# Shaping a minibinder for the cobalamin biosynthesis protein CbiX

A phenylalanine on a loop of the cobalamin biosynthesis protein CbiX sits at the centre of this site, met by two helices of an 83-residue minibinder.

Target sequence: MAAPYIILLAHGSRDPQWKVPFERLHEQLSARHENVALAYWELTEPSLEQIVASVQAQGVTHCKVLPLFFSQGKHLREDLPAQIESLEQRHGLTLELLPPVGEHPSFAGFMELLISELISKEVAVP

Starting binder: GISIPELIRRVKDYIEWVDDNFGKDGSESLKAQAKRGLRKVRRYERQLLRVYPSASPSQRKQIEKHLFQFALMMWLFNELINQ

Structure prediction before any mutation:
């Protein structure tokens, strides 16, 4: 089975320095994974639509969209699902919207271990 | 003082505000916004850690999720500060 194509989706900013952390992250991931792209929700290029068009032109029929958001804010509840549906219809591919990274359940166990260690050090009392 | 449910709710609201609004104020540099964000996250983090031992099991799960979200936020803020 072919590996899924993954679109990392950050929100945007008019400040060009906004892109630097996400571009660095994308570069690190791309060194190990071929099917990872980076897109921005608004204010910043490349837009989600530009990336969807590019991957569709490569013959991709199914993408997972991973929001690099901390929570389920207004954009994720209201605007993004509607845009995803519109892009699917206009470009003829499947875009599976994943939970944002900040809500991802697989990291909860890992963070519990780290937080337990931090609490022990911060309190300084057994 | 503030109750554990109220603290958790304020933290949730702040995280959602960051997702919706951070970095979009063109009147202030991104680095300045990140420094302020880092201070606010660290303040909330200390409050959450202080109440964690006395929180209920369901409140602890919510606090753990928020602390994870804070770890991601601090990664971003530090990246923007230290470019």
């Amino acid at each position: 089975m072919a590996a899924p194509y993954i679109i990392l989706l950050a929100h945007g900013s008019r400040d060009p320095q906004w892109k630097v952390p996400f571009e660095r992250l994308h570069e690190q991931l791309s060194a190990r994974h071929e099917n990872v792209a980076l897109a921005y929700w608004e204010l910043t290029e490349p837009s989600l639509e530009q990336i969807v068009a590019s991957v569709q032109a490569q013959g991709v029929t199914h993408c997972k969209v991973l929001p690099l958001f901390f929570s389920q804010g207004k954009h994720l509840r209201e605007d993004l699902p509607a845009q995803i549906e519109s892009l699917e219809q206009r470009h003829g591919l499947t875009l599976e919207l994943l939970p944002p990274v900040g809500e991802h359940p697989s990291f909860a166990g890992f963070m519990e271990l780290l937080i337990s260690e931090l609490i022990s050090k911060e309190v300084a009392v057994p | 003082g503030i109750s554990i449910p109220e603290l958790i709710r304020r933290v949730k609201d702040y995280i959602e505000w960051v997702d919706d609004n951070f970095g979009k104020d063109g009147s202030e540099s991104l680095k300045a916004q990140a420094k302020r964000g880092l201070r606010k996250v660290r303040r909330y983090e200390r409050q959450l850690l202080r109440v964690y031992p006395s929180a209920s099991p369901s409140q602890r799960k919510q606090i753990e999720k928020h602390l994870f979200q804070f770890a991601l936020m601090m990664w971003l803020f530090n990246e923007l500060i230290n470019q």

That residue, target Phe70, touches binder helices 1 and 3. Helix 3 also reaches the target helices bearing Trp18 and Pro21 on one side, and Phe107 and Ile115 on the other. All structures and binding outcomes here are computational estimates, and none has been measured. Each design adds substitutions to the current lead, the best binder so far, and is compared with it.

## Asp20Glu

Binder Asp20, in helix 1, only grazes target Gly73, Lys74 and His75. What does a longer acid do?

Computed binding is essentially unchanged, and the starting binder remains the current lead. Glu20 hydrogen-bonds to target His75, but binder Gln69 loses its bond to the target Gly102 backbone, perhaps cancelling the gain.

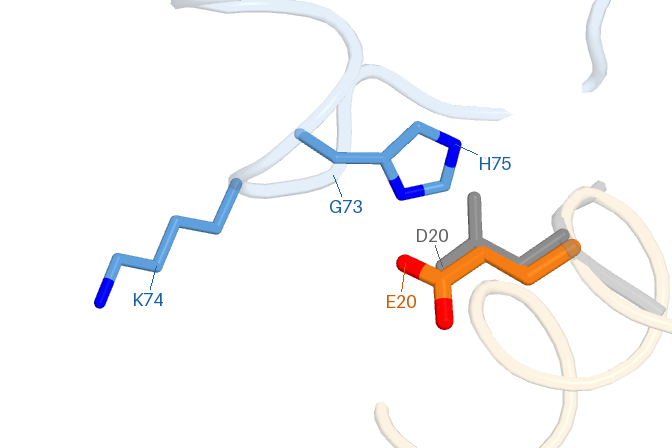
Asp20Glu, with the old side chain gray, the new one orange, and target Gly73, Lys74 and His75 blue. The close-ups each come from a single predicted structure, whose polar contacts are dashed; the text goes by what most predictions agree on, which may be fewer bonds.

## Lys65Tyr and Gln83Ser

In helix 3, binder Lys65 forms a salt bridge with target Glu103, while the terminal Gln83 hydrogen-bonds to the target Gln17 backbone and touches Val20. How does replacing both play out?

The design is predicted to bind more weakly. Tyr65 rests against target Phe107, which apparently cannot make up for the lost salt bridge and serine's short reach.

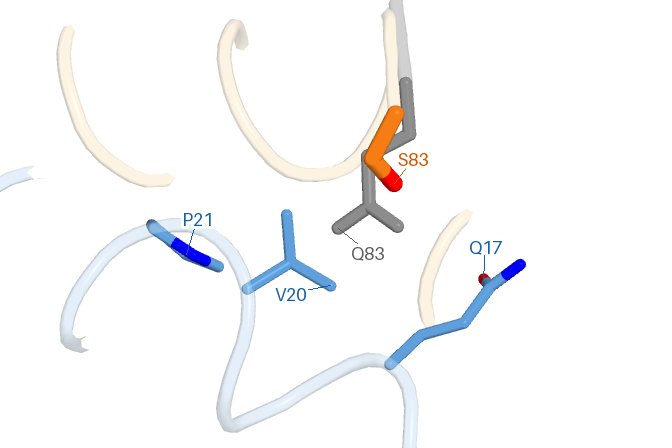
Gln83Ser beside target Gln17, Val20 and Pro21.

## Asp19Pro and Leu80Asn

Binder Asp19, in helix 1, hydrogen-bonds to target Ser71 and the backbone of Phe70 and Ser71. Binder Leu80, in helix 3, covers target Trp18 and Pro21. What follows from proline and asparagine?

The modelled interface deteriorates sharply, leaving no reliable binding arrangement. Proline lacks aspartate's hydrogen-bonding group and asparagine is poorly suited to nonpolar rings, so either could be responsible.

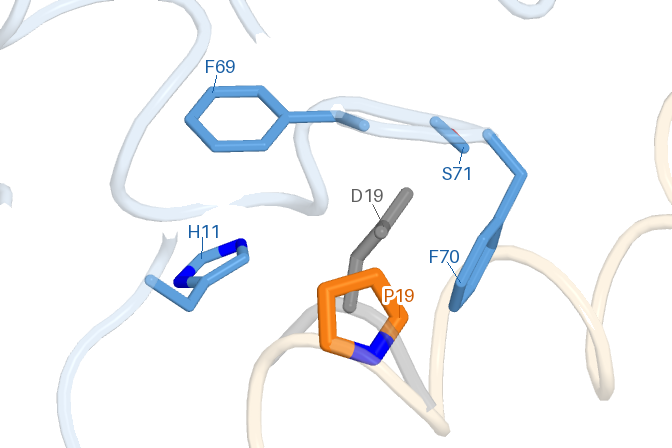
Asp19Pro with target Phe69, Phe70 and Ser71.

## Glu45Arg and Leu80Phe

Binder Glu45, in helix 2, has no lasting target contact, while Leu80 lies against target Trp18 and Pro21. How do a charge reversal and an aromatic ring fare?

Predicted affinity is higher, and both substitutions are carried forward. Phe80 keeps the same partners and Arg45 finds none. A broader ring may cover the patch better, though its effect is not isolated.

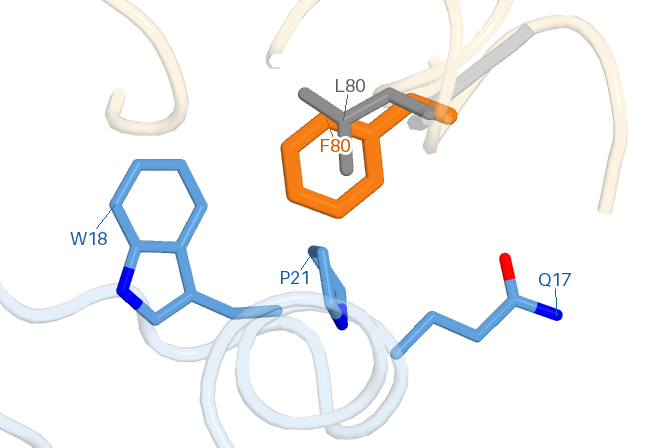
Leu80Phe near target Gln17, Trp18 and Pro21.

## Lys24Arg

From the loop after helix 1, binder Lys24 forms a salt bridge with target Glu42. Does the choice of positive side chain matter?

The design is predicted to bind more tightly and becomes the current lead. Binder Arg24 hydrogen-bonds to target His11 and the Gly12 backbone, and lies against His11 and Leu43. Its flat guanidinium group probably bridges partners that lysine cannot engage together.

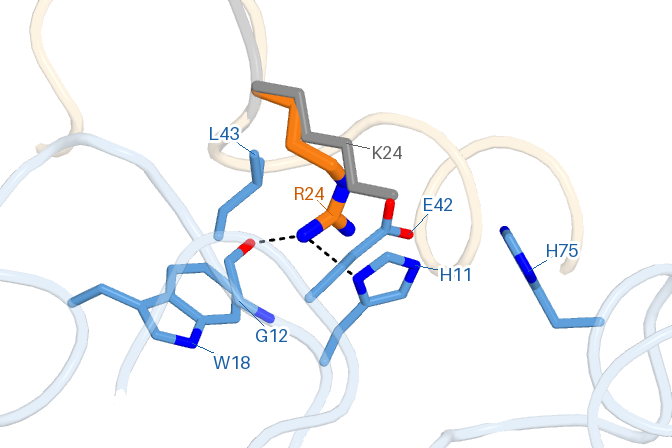
Lys24Arg among target His11, Gly12, Glu42 and Leu43.

## Ile15Thr and Phe80Asn

Binder Ile15, in helix 1, touches target Phe70, and binder Phe80 meets target Trp18 and Pro21. What if both turn polar?

Computed binding goes down steeply. Thr15 still reaches Phe70, but Asn80 merely brushes target Gln17, so uncovering Trp18 and Pro21 seems the likelier cause.

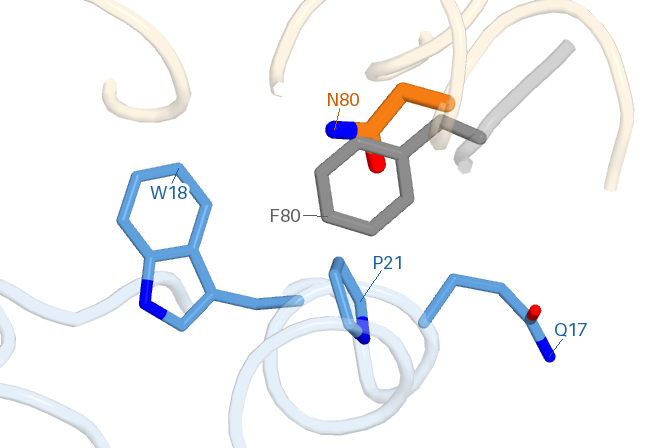
Phe80Asn alongside target Gln17, Trp18 and Pro21.

## Pro53Glu and Glu79Met

Binder Pro53, in helix 2, skims target Ile119. In helix 3, Glu79 touches target Pro21 and pairs with the charge of target Arg24. What comes of changing both?

The modelled interaction gets weaker. Glu53 has no steady partner, and Met79 contacts target Pro21 and Arg24 without the salt bridge, plausibly the costly loss.

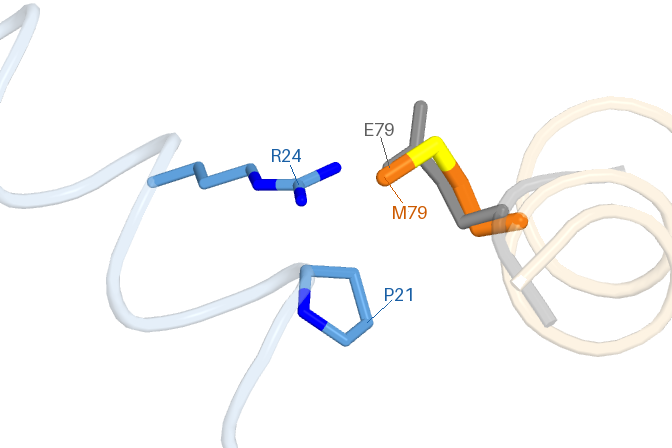
Glu79Met facing target Pro21 and Arg24.

## Ile15Leu and Asp19Leu

Binder Ile15 leans on target Phe70, while binder Asp19 hydrogen-bonds to the same loop. How does leucine serve at each position?

Predicted affinity is much lower. Leu15 scarcely reaches Phe70, Leu19 touches target Phe69, Phe70 and Gln72 without hydrogen bonds, and binder Arg24 loses its bond to target His11. Nonpolar contact seems a poor replacement for aspartate's polar hold.

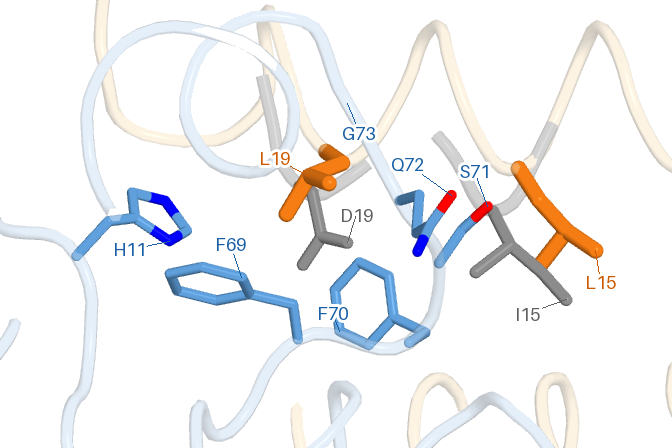
Asp19Leu and Ile15Leu by target Phe69, Phe70, Ser71 and Gln72.

## Leu76Asp

Binder Leu76, in helix 3, nestles among target Pro21, Phe22 and Phe70. What happens with an acid of similar size?

Computed binding drops greatly, and the binder cannot be placed with confidence. Burying a charge among nonpolar rings probably costs it the surrounding water without supplying a partner.

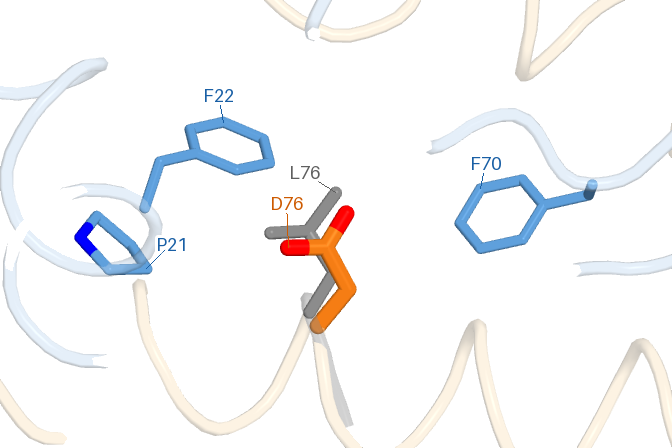
Leu76Asp amid target Pro21, Phe22 and Phe70.

## Asp19Ile and Arg24Thr

Binder Asp19 bonds to the target's Phe70 loop, and binder Arg24 to target His11 and Gly12. What is the effect of beta-branched replacements?

The design is predicted to bind far more weakly, with no dependable model of the complex. Isoleucine's side chain cannot hydrogen-bond and threonine is short, so both polar attachments may be gone.

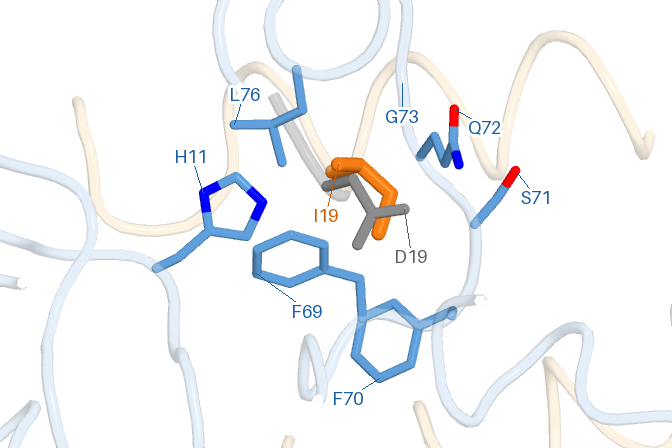
Asp19Ile next to target Phe69, Phe70 and Ser71.

## Pro53Phe and Leu76Tyr

Binder Pro53 hardly meets target Ile119, whereas binder Leu76 sits against target Pro21, Phe22 and Phe70. How do aromatic side chains compare?

The modelled interface deteriorates markedly, even though Phe53 contacts Ile119 and Tyr76 keeps leucine's partners while hydrogen-bonding to target Trp18. Binder Phe22 trades packing against Trp18 for a backbone hydrogen bond, and binder Gln69 loses its bond to target Glu103. Crowding is possible, but the contacts do not clearly explain so large a drop.

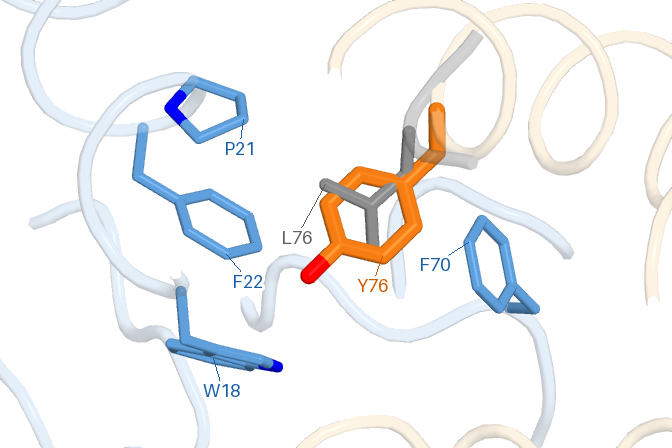
Leu76Tyr with target Trp18, Pro21, Phe22 and Phe70.

## Arg24Lys and Met73Phe

Binder Arg24 engages target His11, Gly12 and Leu43, and Met73, in helix 3, touches target Phe70. What results from restoring lysine while adding a ring?

The modelled interaction gets much weaker. Lys24 returns to target Glu42. Phe73 meets Phe70, but binder Ile15 and Val18 lose it, suggesting that the rigid ring displaces helix 1 and compounds the loss of arginine.

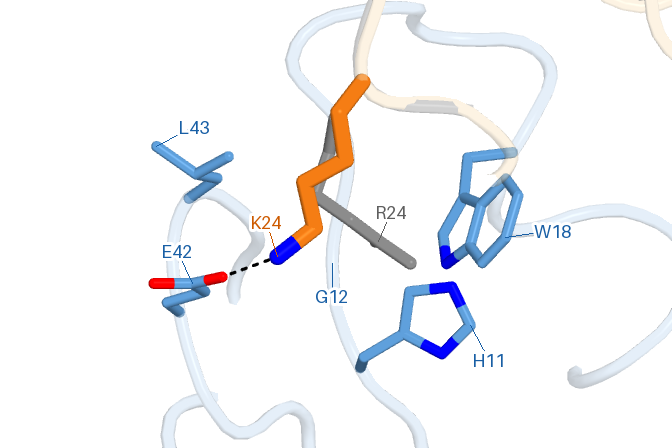
Arg24Lys near target His11, Gly12, Glu42 and Leu43.

## Arg24Asn and Gln69Val

Binder Arg24 bonds to target His11 and Gly12. In helix 3, Gln69 bonds to target Glu103 and the backbone of Phe70 and Gly102. Where do shorter side chains leave the design?

Its predicted affinity is far lower. Asn24 retains only the Gly12 bond, Val69 touches Phe70 and Gly102 without bonding, and binder Leu76 slips off target Pro21. The missing hydrogen bonds probably contribute.

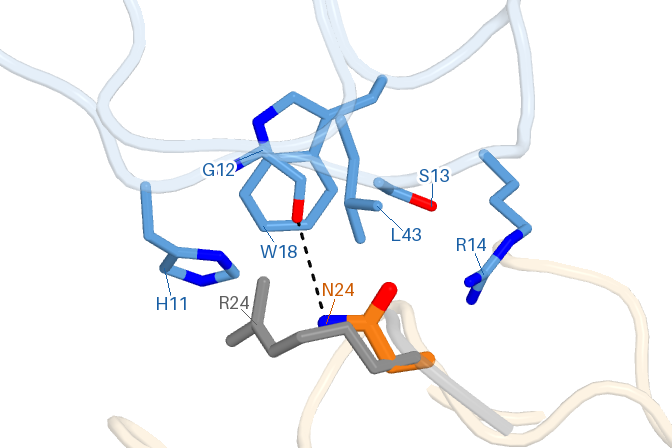
Arg24Asn beside target His11, Gly12 and Leu43.

## Phe22Leu and Glu64His

Binder Phe22, in a loop, rests on target Trp18. Glu64, in helix 3, touches target Ile115 and lies near the similarly charged Glu112. What do leucine and histidine bring?

The modelled interface improves, and both substitutions enter the current lead. Leu22 still touches Trp18, while His64 contacts Glu112 and Ile115. Relief of charge repulsion is a plausible reason, although leucine may also contribute.

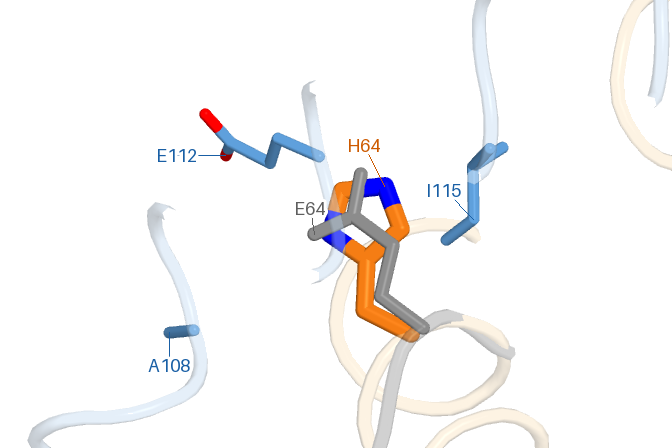
Glu64His opposite target Ala108, Glu112 and Ile115.

## His64Asn and Phe80Thr

Binder His64 lies against target Glu112 and Ile115, and binder Phe80 against target Trp18 and Pro21. How do smaller polar residues perform?

Computed binding goes down substantially. Asn64 keeps only Glu112 and Thr80 just grazes Pro21, so helix 3 probably loosens toward both ends.

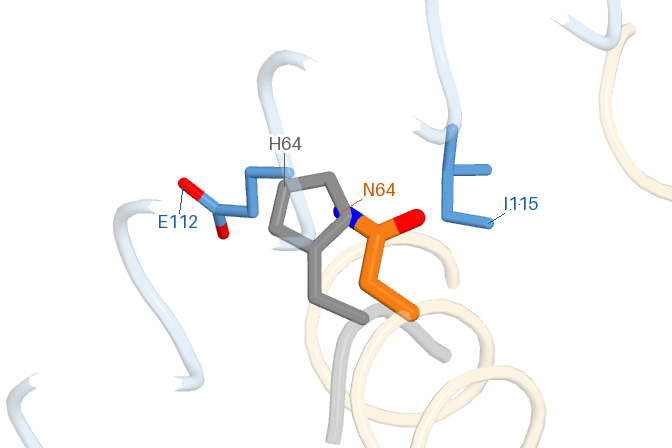
His64Asn by target Glu112 and Ile115.

## Phe68Met and Gln83Lys

Binder Phe68, in helix 3, contacts target Gly102, Phe107 and Met111, while binder Gln83 touches target Gln17 and Val20. What changes with methionine and lysine?

The design is predicted to bind much more weakly. Met68 loses Gly102, and Lys83 only skims target Gln17 and Arg24. Binder Tyr52 also leaves target Ile115 and Ile119, hinting that the Phe68 ring helps seat this side of the interface.

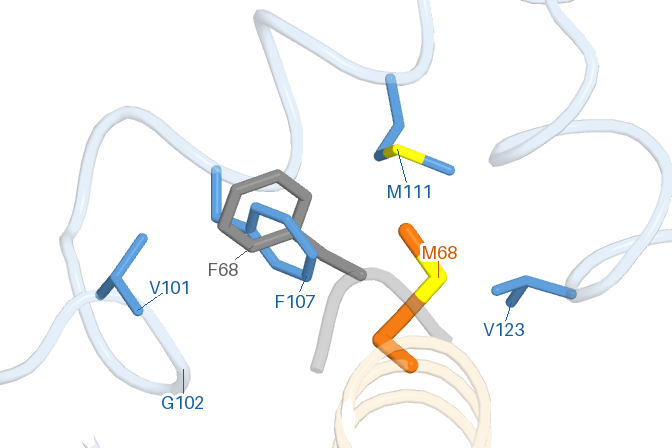
Phe68Met among target Gly102, Phe107 and Met111.

## Arg24Lys and His64Glu

In the current lead, binder Arg24 hydrogen-bonds to target His11 and forms a salt bridge with Glu42, while binder His64 touches target Glu112 and Ile115. What if both revert?

The modelled interaction gets weaker. Lys24 engages target Gly12, Glu42 and Leu43 but misses His11, and Glu64 keeps only Ile115. Losing the His11 bond and returning an acid near Glu112 may both matter.

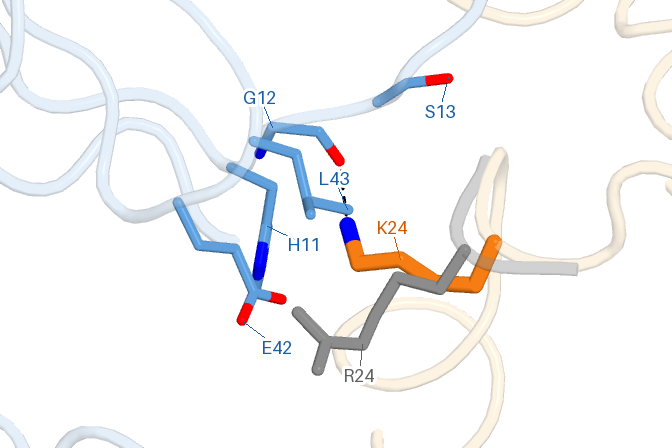
Arg24Lys with target His11, Gly12, Ser13, Glu42 and Leu43.

## Phe22Leu, Lys24Arg, Glu45Arg, Glu64His and Leu80Phe together

The best design overall carries these five substitutions and is predicted to bind far more tightly than the starting binder.

Final binder: GISIPELIRRVKDYIEWVDDNLGRDGSESLKAQAKRGLRKVRRYRRQLLRVYPSASPSQRKQIHKHLFQFALMMWLFNEFINQ

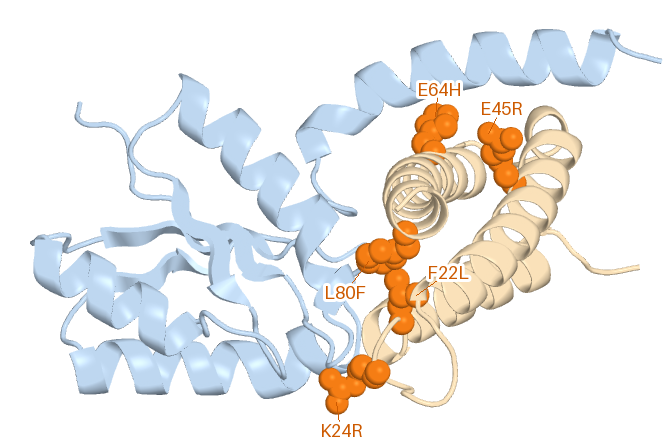
The final complex, with the target pale blue, the binder pale orange and the substituted side chains as orange spheres.

The predictions favor a nonpolar core around target Phe70, built from binder Ile15, Val18, Leu72, Met73 and Leu76. On its flanks they favor phenylalanine at binder position 80, over target Trp18 and Pro21, and at position 68, against target Phe107 and Met111.

They also favor precisely placed polar groups: binder Asp19 and Gln69 bonding to the Phe70 loop, arginine at position 24 reaching target His11, and Lys65 and Glu79 pairing with target Glu103 and Arg24. Near target Glu112, histidine appears preferable to an acid at binder position 64.

The clearest modelled lessons, drawn from single substitutions, are to choose arginine over lysine at binder position 24 and to keep aspartate out of position 76. Paired substitutions argue, less conclusively, against nonpolar residues at 19, small polar ones at 80, and bulky rings at 73 or 76.